# Side-chain swaps in a nanobody against a Paenibacillus VOC domain protein

The surface covered by this nanobody combined strands, a helix and neighbouring loops of a VOC domain-containing protein from Paenibacillus. The binding effects described here came from structures predicted by computer, and neither the structures nor the effects were measured.

Target: MMFDATEKWPDTPSFLRLYMEDGDAVFKQALQAGATAVTPMTKLAFGERVGRVRDPLGNIWWIHQRLEEIDCEEMSKRAAQKEYIEAMKYVLKLR

Starting nanobody: QVKLEESGGGSVQAGGSLRLSCAASGHLSSLSYMGWFRQVPGKEREGVARIRVGVGATWYADSVRDRFTISQDNAKNTVYLQMNSLKLEDTAIYYCTLAILRTGGRERLDFVWGQGTQVTVSS

The predicted pose of the binder on its target:
Amino acid sequence: MMFDATEKWPDTPSFLRLYMEDGDAVFKQALQAGATAVTPMTKLAFGERVGRVRDPLGNIWWIHQRLEEIDCEEMSKRAAQKEYIEAMKYVLKLR
Amino acid sequence: QVKLEESGGGSVQAGGSLRLSCAASGHLSSLSYMGWFRQVPGKEREGVARIRVGVGATWYADSVRDRFTISQDNAKNTVYLQMNSLKLEDTAIYYCTLAILRTGGRERLDFVWGQGTQVTVSS
């Protein structure tokens, strides 16, 4: 994703989103390499675990791991459940 | 492995200016950031400024916004931090840092930083 030098840019998922077969391993490896955890790997309503790490420069990297394919109906049903509502709020908080 | 060559630190009176330089050797992917974090011994590190290599998008910590400017020379794989209107609280060790997504096998996040450059601001 491209931005000029004068544009305000909060961390965005589409720019630093990494889709991994083993997102838990990448999350752990990033911490060992010097990143800090922003949110741990957390299961979300759309069939993924998502974690966030902050690198030494302050970039936030979003690490996605697909657990299962789910259709729109199941996704909508899960999205209304308290557990997944709280997980989404947790993962989306900014730092 | 990518190596970082740092230069430009030193001592200056408050209100003065310094310019840091950092040259990366080796190949950098399009998903690479270079910049600086700083650290006062005994305190947590603070990201200062960063730039996405090639693309040019920048970010600054609020404490340095409008006083520091990060830029790049892509032909030399070099980034610069122009530090103006320096304050006593800018005194720290400044570490040039590369953050890069490695591919070509198991993907991983790789972070490299140099030995650090002392910046001292005196009254």

Numbering ran sequentially along each chain, without an antibody scheme. Each candidate was built on and compared with the baseline, the best design up to that point.

## Tyrosine 33 to phenylalanine, leucine 101 to phenylalanine

Placed in the starting nanobody, these swaps shifted predicted binding favorably. In CDR1, Phe33 kept the target's Leu16, Asn59 and Trp61 and traded Phe15 for Pro13. In CDR3, leucine had packed only on the target's Leu18, whereas Phe101 also reached Met20 and Trp61. Shedding a hydroxyl and adding a ring plausibly suited these largely nonpolar patches, though the credit could not be divided. This became the baseline.

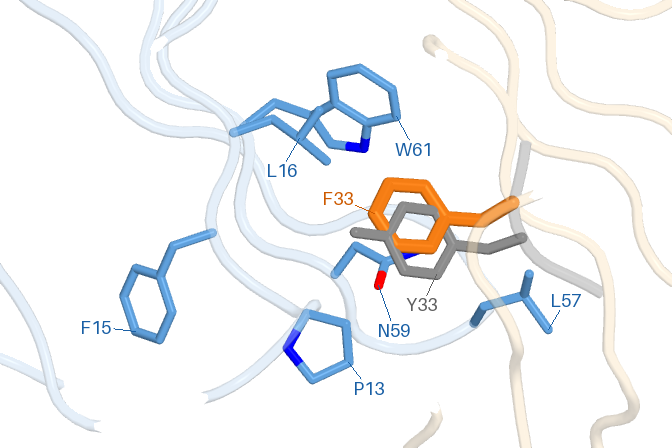
Tyrosine 33 to phenylalanine near the target's Leu16, Asn59 and Trp61, with the old side chain gray, the new orange and target residues blue. Only one of the repeated predictions is pictured each time, with dashes for its possible hydrogen bonds; some don't hold up in repeat predictions, and the text doesn't count them.

## Glycine 35 to tyrosine, phenylalanine 111 to tryptophan

Engineered into the baseline, this pair loosened predicted binding. Where CDR1's glycine had grazed the target's Leu57, Tyr35 packed against it and hydrogen-bonded to Asn59. CDR3's Trp111 added a bond to the target's Ala33 backbone. But the pose moved, and the nanobody's Arg50 lost its bond to the Leu57 backbone, perhaps outweighing those gains.

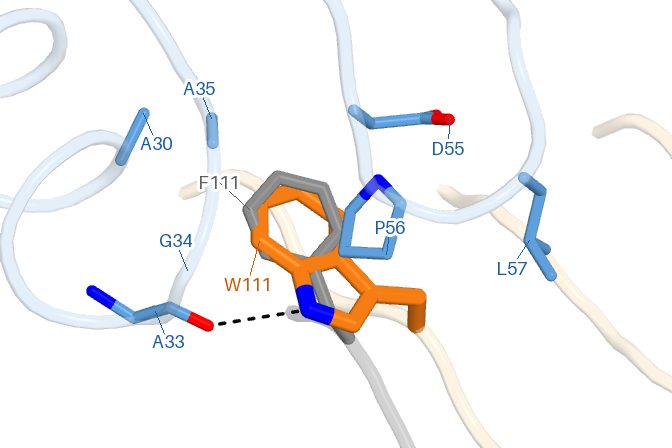
Phenylalanine 111 to tryptophan beside the target's Ala33, Asp55 and Pro56.

## Glycine 35 to alanine, arginine 50 to tyrosine, phenylalanine 101 to serine

The outcome was a greatly destabilized complex in the prediction, with no reliable pose. CDR2's Arg50 had hydrogen-bonded to the target's Ser14, Asn59 and Leu57 backbone, a network tyrosine could hardly reproduce. Serine also removed the ring at 101, and alanine added bulk near the target's Leu57, so the cause stayed unresolved.

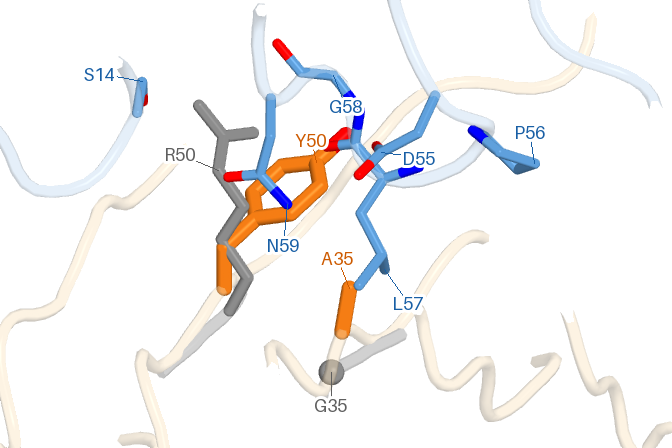
Arginine 50 to tyrosine and glycine 35 to alanine, laid onto the earlier pose near the target's Ser14, Leu57 and Asn59.

## Glycine 35 to leucine, phenylalanine 111 to histidine

These swaps shifted predicted binding very unfavorably. Leu35 packed on the target's Leu57, while the smaller, more polar His111 kept Pro56 and gained Leu57 but lost Ala33, Gly34, Ala35 and Asp55. The pose moved, and the nanobody's Arg50 again lost its backbone bond. Every replacement of Gly35 had accompanied a setback, suggesting little room there.

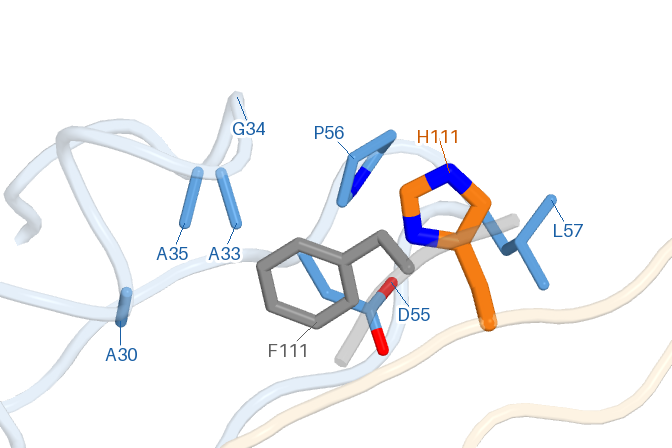
Phenylalanine 111 to histidine near the target's Ala33, Pro56 and Leu57.

## Threonine 58 to leucine, phenylalanine 101 to tryptophan

Built into the baseline, this pair roughly preserved predicted binding. CDR2's Leu58 packed on the target's Ser14, where threonine had only brushed Pro13, and Trp101 extended its predecessor's contacts to Val26. In the altered pose, the nanobody's Arg50 lost its bond to the target's Asn59, possibly cancelling the extra packing. The baseline stayed.

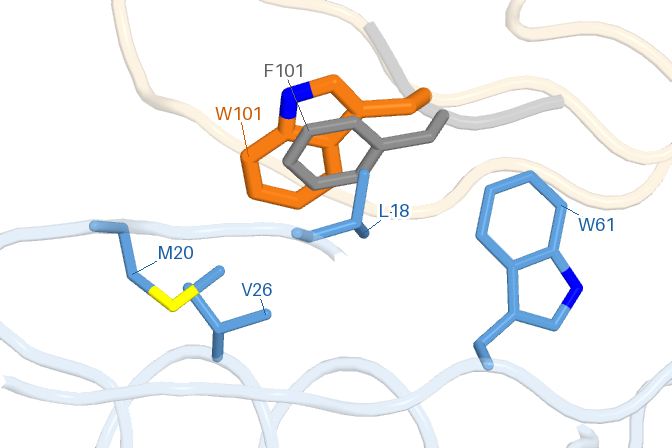
Phenylalanine 101 to tryptophan against the target's Leu18, Met20, Val26 and Trp61.

## Phenylalanine 101 to tryptophan, leucine 109 to valine

Here the modelled complex was destabilized. Trp101 again reached the target's Val26, and CDR3's Val109 retained leucine's packing on Ala30 and Trp61 and its backbone bond to Gln29. The contacts did not explain the loss. Since tryptophan had been tolerated with a different partner, suspicion fell on the shorter valine.

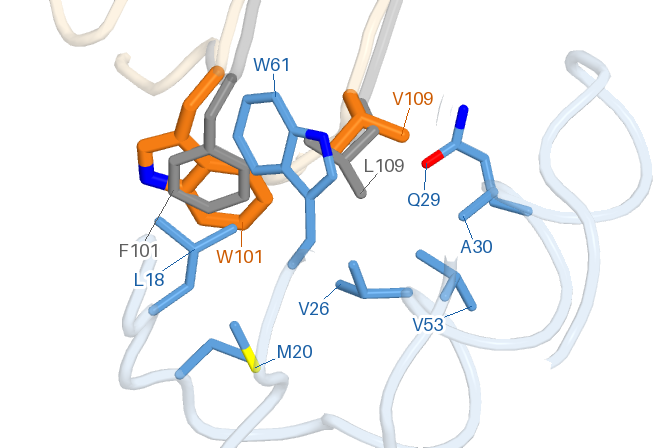
Leucine 109 to valine and phenylalanine 101 to tryptophan near the target's Leu18, Gln29, Ala30 and Trp61.

## Arginine 106 to proline, glutamate 107 to tyrosine

These CDR3 swaps left predicted binding about where it was. Neither residue at 106 held steadily to the target. Tyr107 packed on the target's Met20, which glutamate had merely skimmed, while the nanobody's Trp59 lost the target's Pro13. This stretch appeared tolerant, but neither swap was kept.

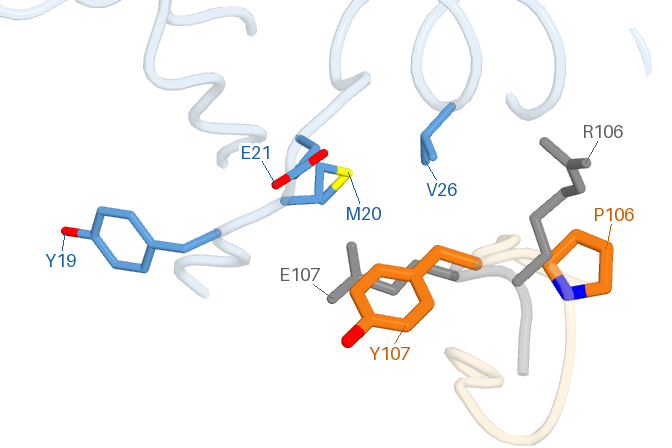
Glutamate 107 to tyrosine and arginine 106 to proline near the target's Met20, Glu21 and Val26.

## Isoleucine 100 to alanine, glutamate 107 to proline, aspartate 110 to isoleucine

Engineered into CDR3, this trio tightened predicted binding. Ala100, like isoleucine, only grazed the target's Trp61, Pro107 brushed Val26, and position 110 still had no steady partner. The pose shifted, bringing the nanobody's Leu31, Phe33 and Phe37 against the target's Leu18, Ser14 and Leu57, respectively, while Phe101 left Trp61. Loop stiffening or the removal of negative charges may have helped indirectly. All three swaps entered the baseline.

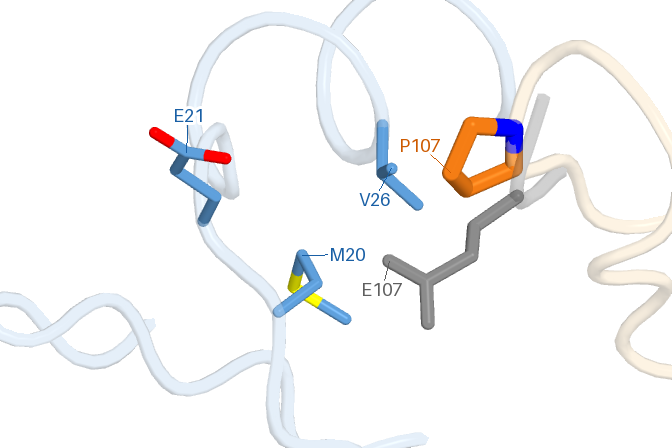
Glutamate 107 to proline near the target's Met20, Glu21 and Val26.

## Arginine 52 to tyrosine, leucine 109 to serine

The predicted result was severe destabilization, without a dependable pose. CDR2's Arg52 had rested on the target's Leu16, and Leu109 on Leu18, Ala30 and Trp61. Small, polar serine probably could not fill that greasy site, although the tyrosine may also have contributed.

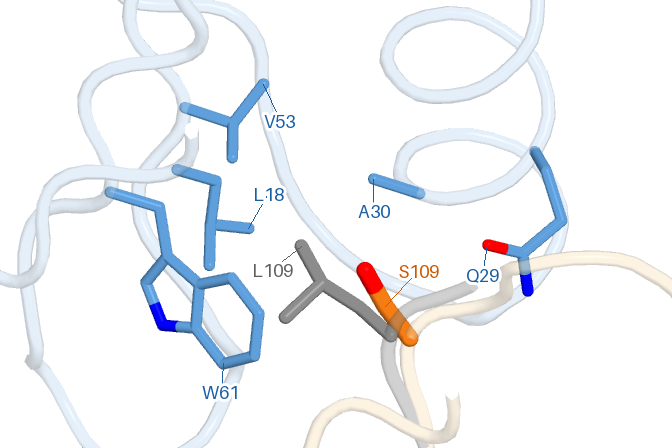
Leucine 109 to serine near the target's Leu18, Ala30 and Trp61.

## Phenylalanine 33 to isoleucine, threonine 58 to isoleucine

Placed in the baseline, these swaps left predicted binding much the same. Ile33 kept the target's Leu16 and Asn59, gained Pro13, and lost Ser14, Phe15 and Trp61. Position 58 went from no steady contact to brushing Pro13. A nonpolar side chain without a ring apparently could serve at 33, but the baseline stood.

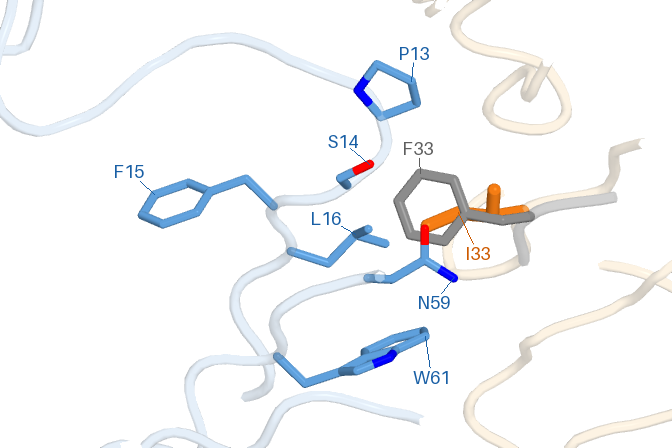
Phenylalanine 33 to isoleucine among the target's Pro13, Leu16, Asn59 and Trp61.

## Alanine 99 to isoleucine, alanine 100 to histidine, phenylalanine 101 to leucine

This CDR3 combination sharply loosened predicted binding. Alanine 99 had sat lightly against the target's Asp55, Leu57, Asn59 and Trp61, and isoleucine packed on the first two. His100 found no steady partner, and Leu101 kept Leu18 but lost Met20 and Val26. The nanobody moved, its Leu31 leaving the target's Leu16 and Leu18. Crowding at 99 and thinner coverage at 101 were both plausible causes.

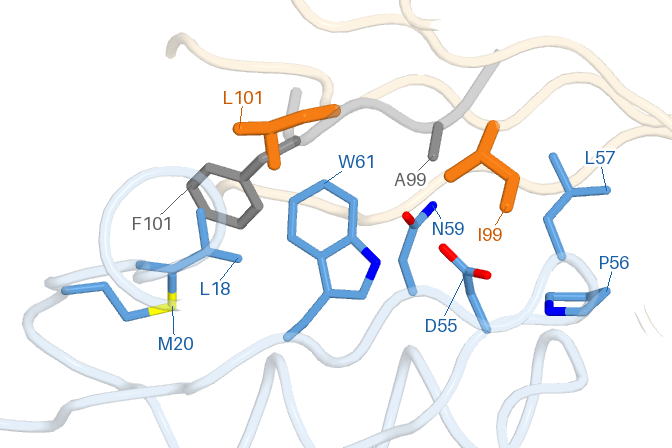
Alanine 99 to isoleucine and phenylalanine 101 to leucine near the target's Leu18, Met20, Asp55 and Leu57.

## Threonine 97 to isoleucine, alanine 99 to valine, arginine 108 to tyrosine

The outcome was a far less stable modelled complex. Within CDR3, Ile97 added the target's Pro56 to its Leu57 contact, Val99 pressed on Asp55, Leu57 and Trp61, and Tyr108 met Gln29 as arginine had. Yet the pose shifted, costing the nanobody's Leu31 its packing and Arg50 its bond to the target's Ser14. Added bulk may have levered the partners out of register.

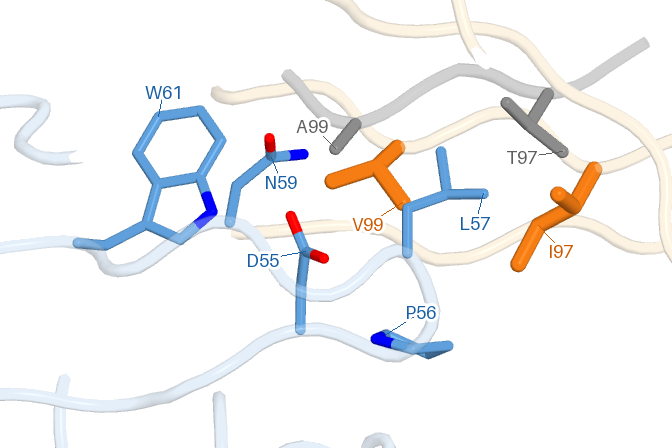
Alanine 99 to valine and threonine 97 to isoleucine near the target's Asp55, Pro56, Leu57 and Trp61.

## Phenylalanine 33 to isoleucine, arginine 108 to leucine, phenylalanine 111 to proline

Together, these swaps moved predicted binding strongly for the worse. In a shifted pose, Ile33 held only the target's Leu16, Leu108 lost Gln29, and Pro111 lay on Pro56 and Leu57, abandoning Ala33, Ala35 and Asp55. Isoleucine had been tolerated earlier, which pointed toward the CDR3 swaps, perhaps especially the missing ring at 111.

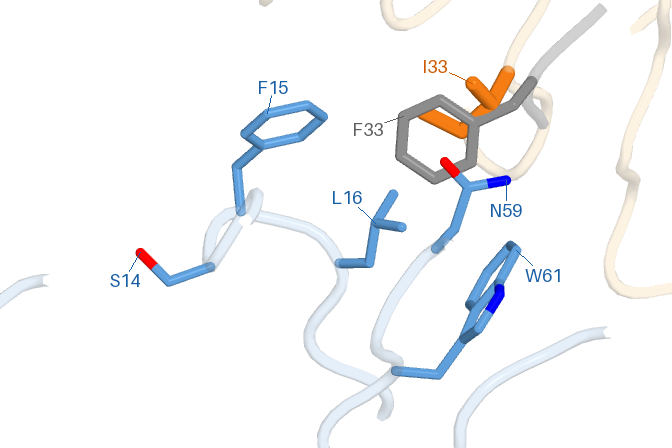
Phenylalanine 33 to isoleucine near the target's Leu16, Asn59 and Trp61.

## Phenylalanine 33 to tyrosine, alanine 100 to histidine

Introduced into the baseline, this pair loosened predicted binding. Tyr33 kept most of the ring's packing and hydrogen-bonded to the target's Phe15 backbone, while His100 grazed Trp61 as alanine had. The contacts gave no clear reason. Burying a hydroxyl may have cost more than the bond repaid, or histidine may have disturbed CDR3.

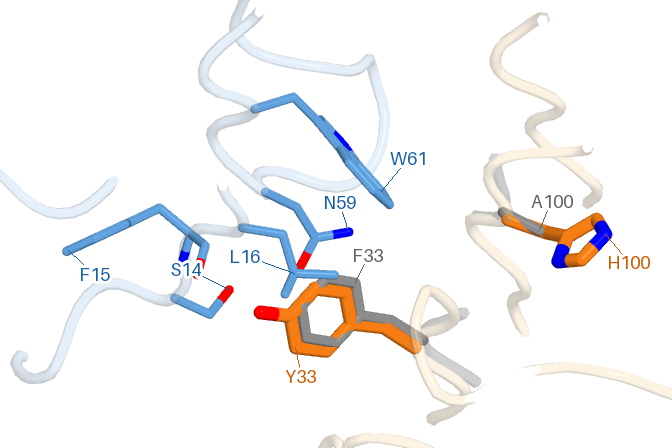
Phenylalanine 33 to tyrosine and alanine 100 to histidine near the target's Phe15, Leu16 and Trp61.

## Leucine 98 to aspartate, alanine 99 to lysine

The computed complex was heavily destabilized. In CDR3, Asp98 lost leucine's light touch on the target's Leu57, while Lys99 gained a salt bridge to Asp55, a hydrogen bond to Asn59 and packing on Leu57 and Trp61. As with every enlargement at 99, however, the pose moved and the nanobody's Leu31 lost its packing. Fit seemed to matter more than charge pairing, though aspartate could also have unsettled the loop.

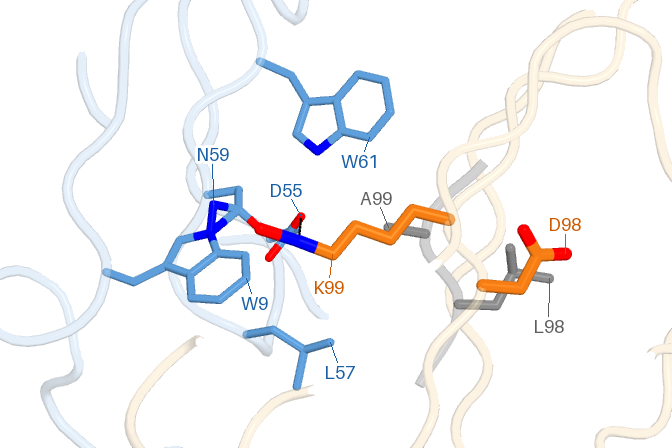
Alanine 99 to lysine and leucine 98 to aspartate near the target's Asp55, Leu57 and Asn59.

## Serine 30 to glutamate, phenylalanine 33 to threonine, threonine 58 to serine

These swaps shifted predicted binding unfavorably. CDR1's Glu30 lost serine's faint contact with the target's Leu16, position 58 stayed unengaged, and Thr33 retained only Asn59. As the pose moved, the nanobody's Arg50 lost its bonds to the target's Ser14 and Leu57. Threonine was probably too small and polar for this patch.

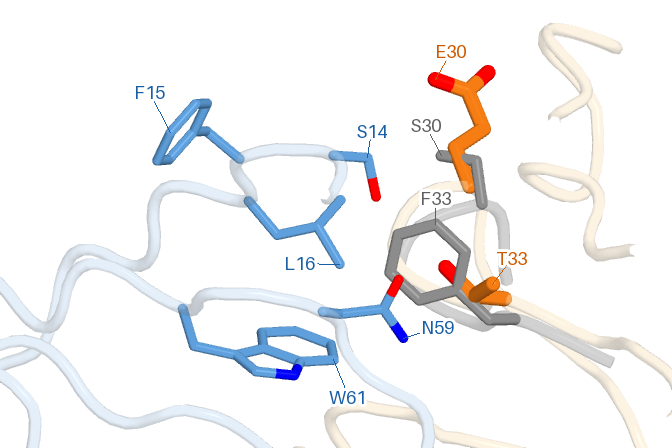
Phenylalanine 33 to threonine and serine 30 to glutamate near the target's Leu16, Asn59 and Trp61.

## What this target wanted from a binder

The best design carried Phe33, Ala100, Phe101, Pro107 and Ile110. It had a confidently modelled interface and was predicted to bind far better than the start.

Final nanobody: QVKLEESGGGSVQAGGSLRLSCAASGHLSSLSFMGWFRQVPGKEREGVARIRVGVGATWYADSVRDRFTISQDNAKNTVYLQMNSLKLEDTAIYYCTLAAFRTGGRPRLIFVWGQGTQVTVSS

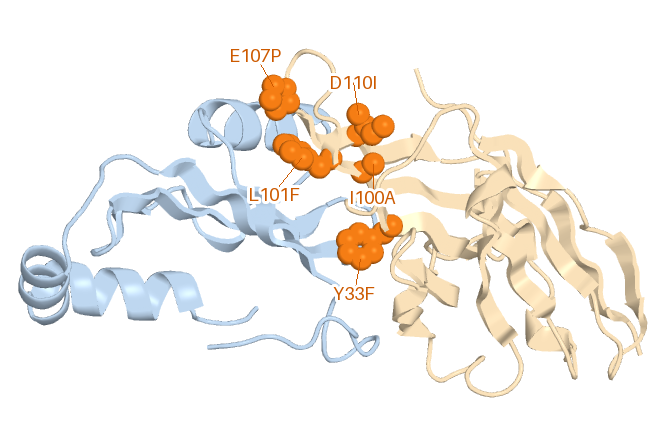
The whole final complex, with the target pale blue, the nanobody pale orange and side chains differing from the start as orange spheres.

Because swaps always came in groups, lessons about single positions remained inferences. The predictions favored a sizeable nonpolar residue at nanobody position 33, against the target's Leu16 and Asn59, and an aromatic at 101, over Leu18, Met20 and Val26. They favored Leu109 against the target's Ala30 and Trp61, Phe111 across Ala33 and Pro56, and Arg50 bonding to Ser14, Asn59 and the Leu57 backbone.

They disfavored enlarging the nanobody's Gly35 or Ala99, and placing small polar residues at 33, 101 or 109. Above all, they favored preserving the overall fit, since a new hydrogen bond or salt bridge did not rescue candidates that lost their hold elsewhere.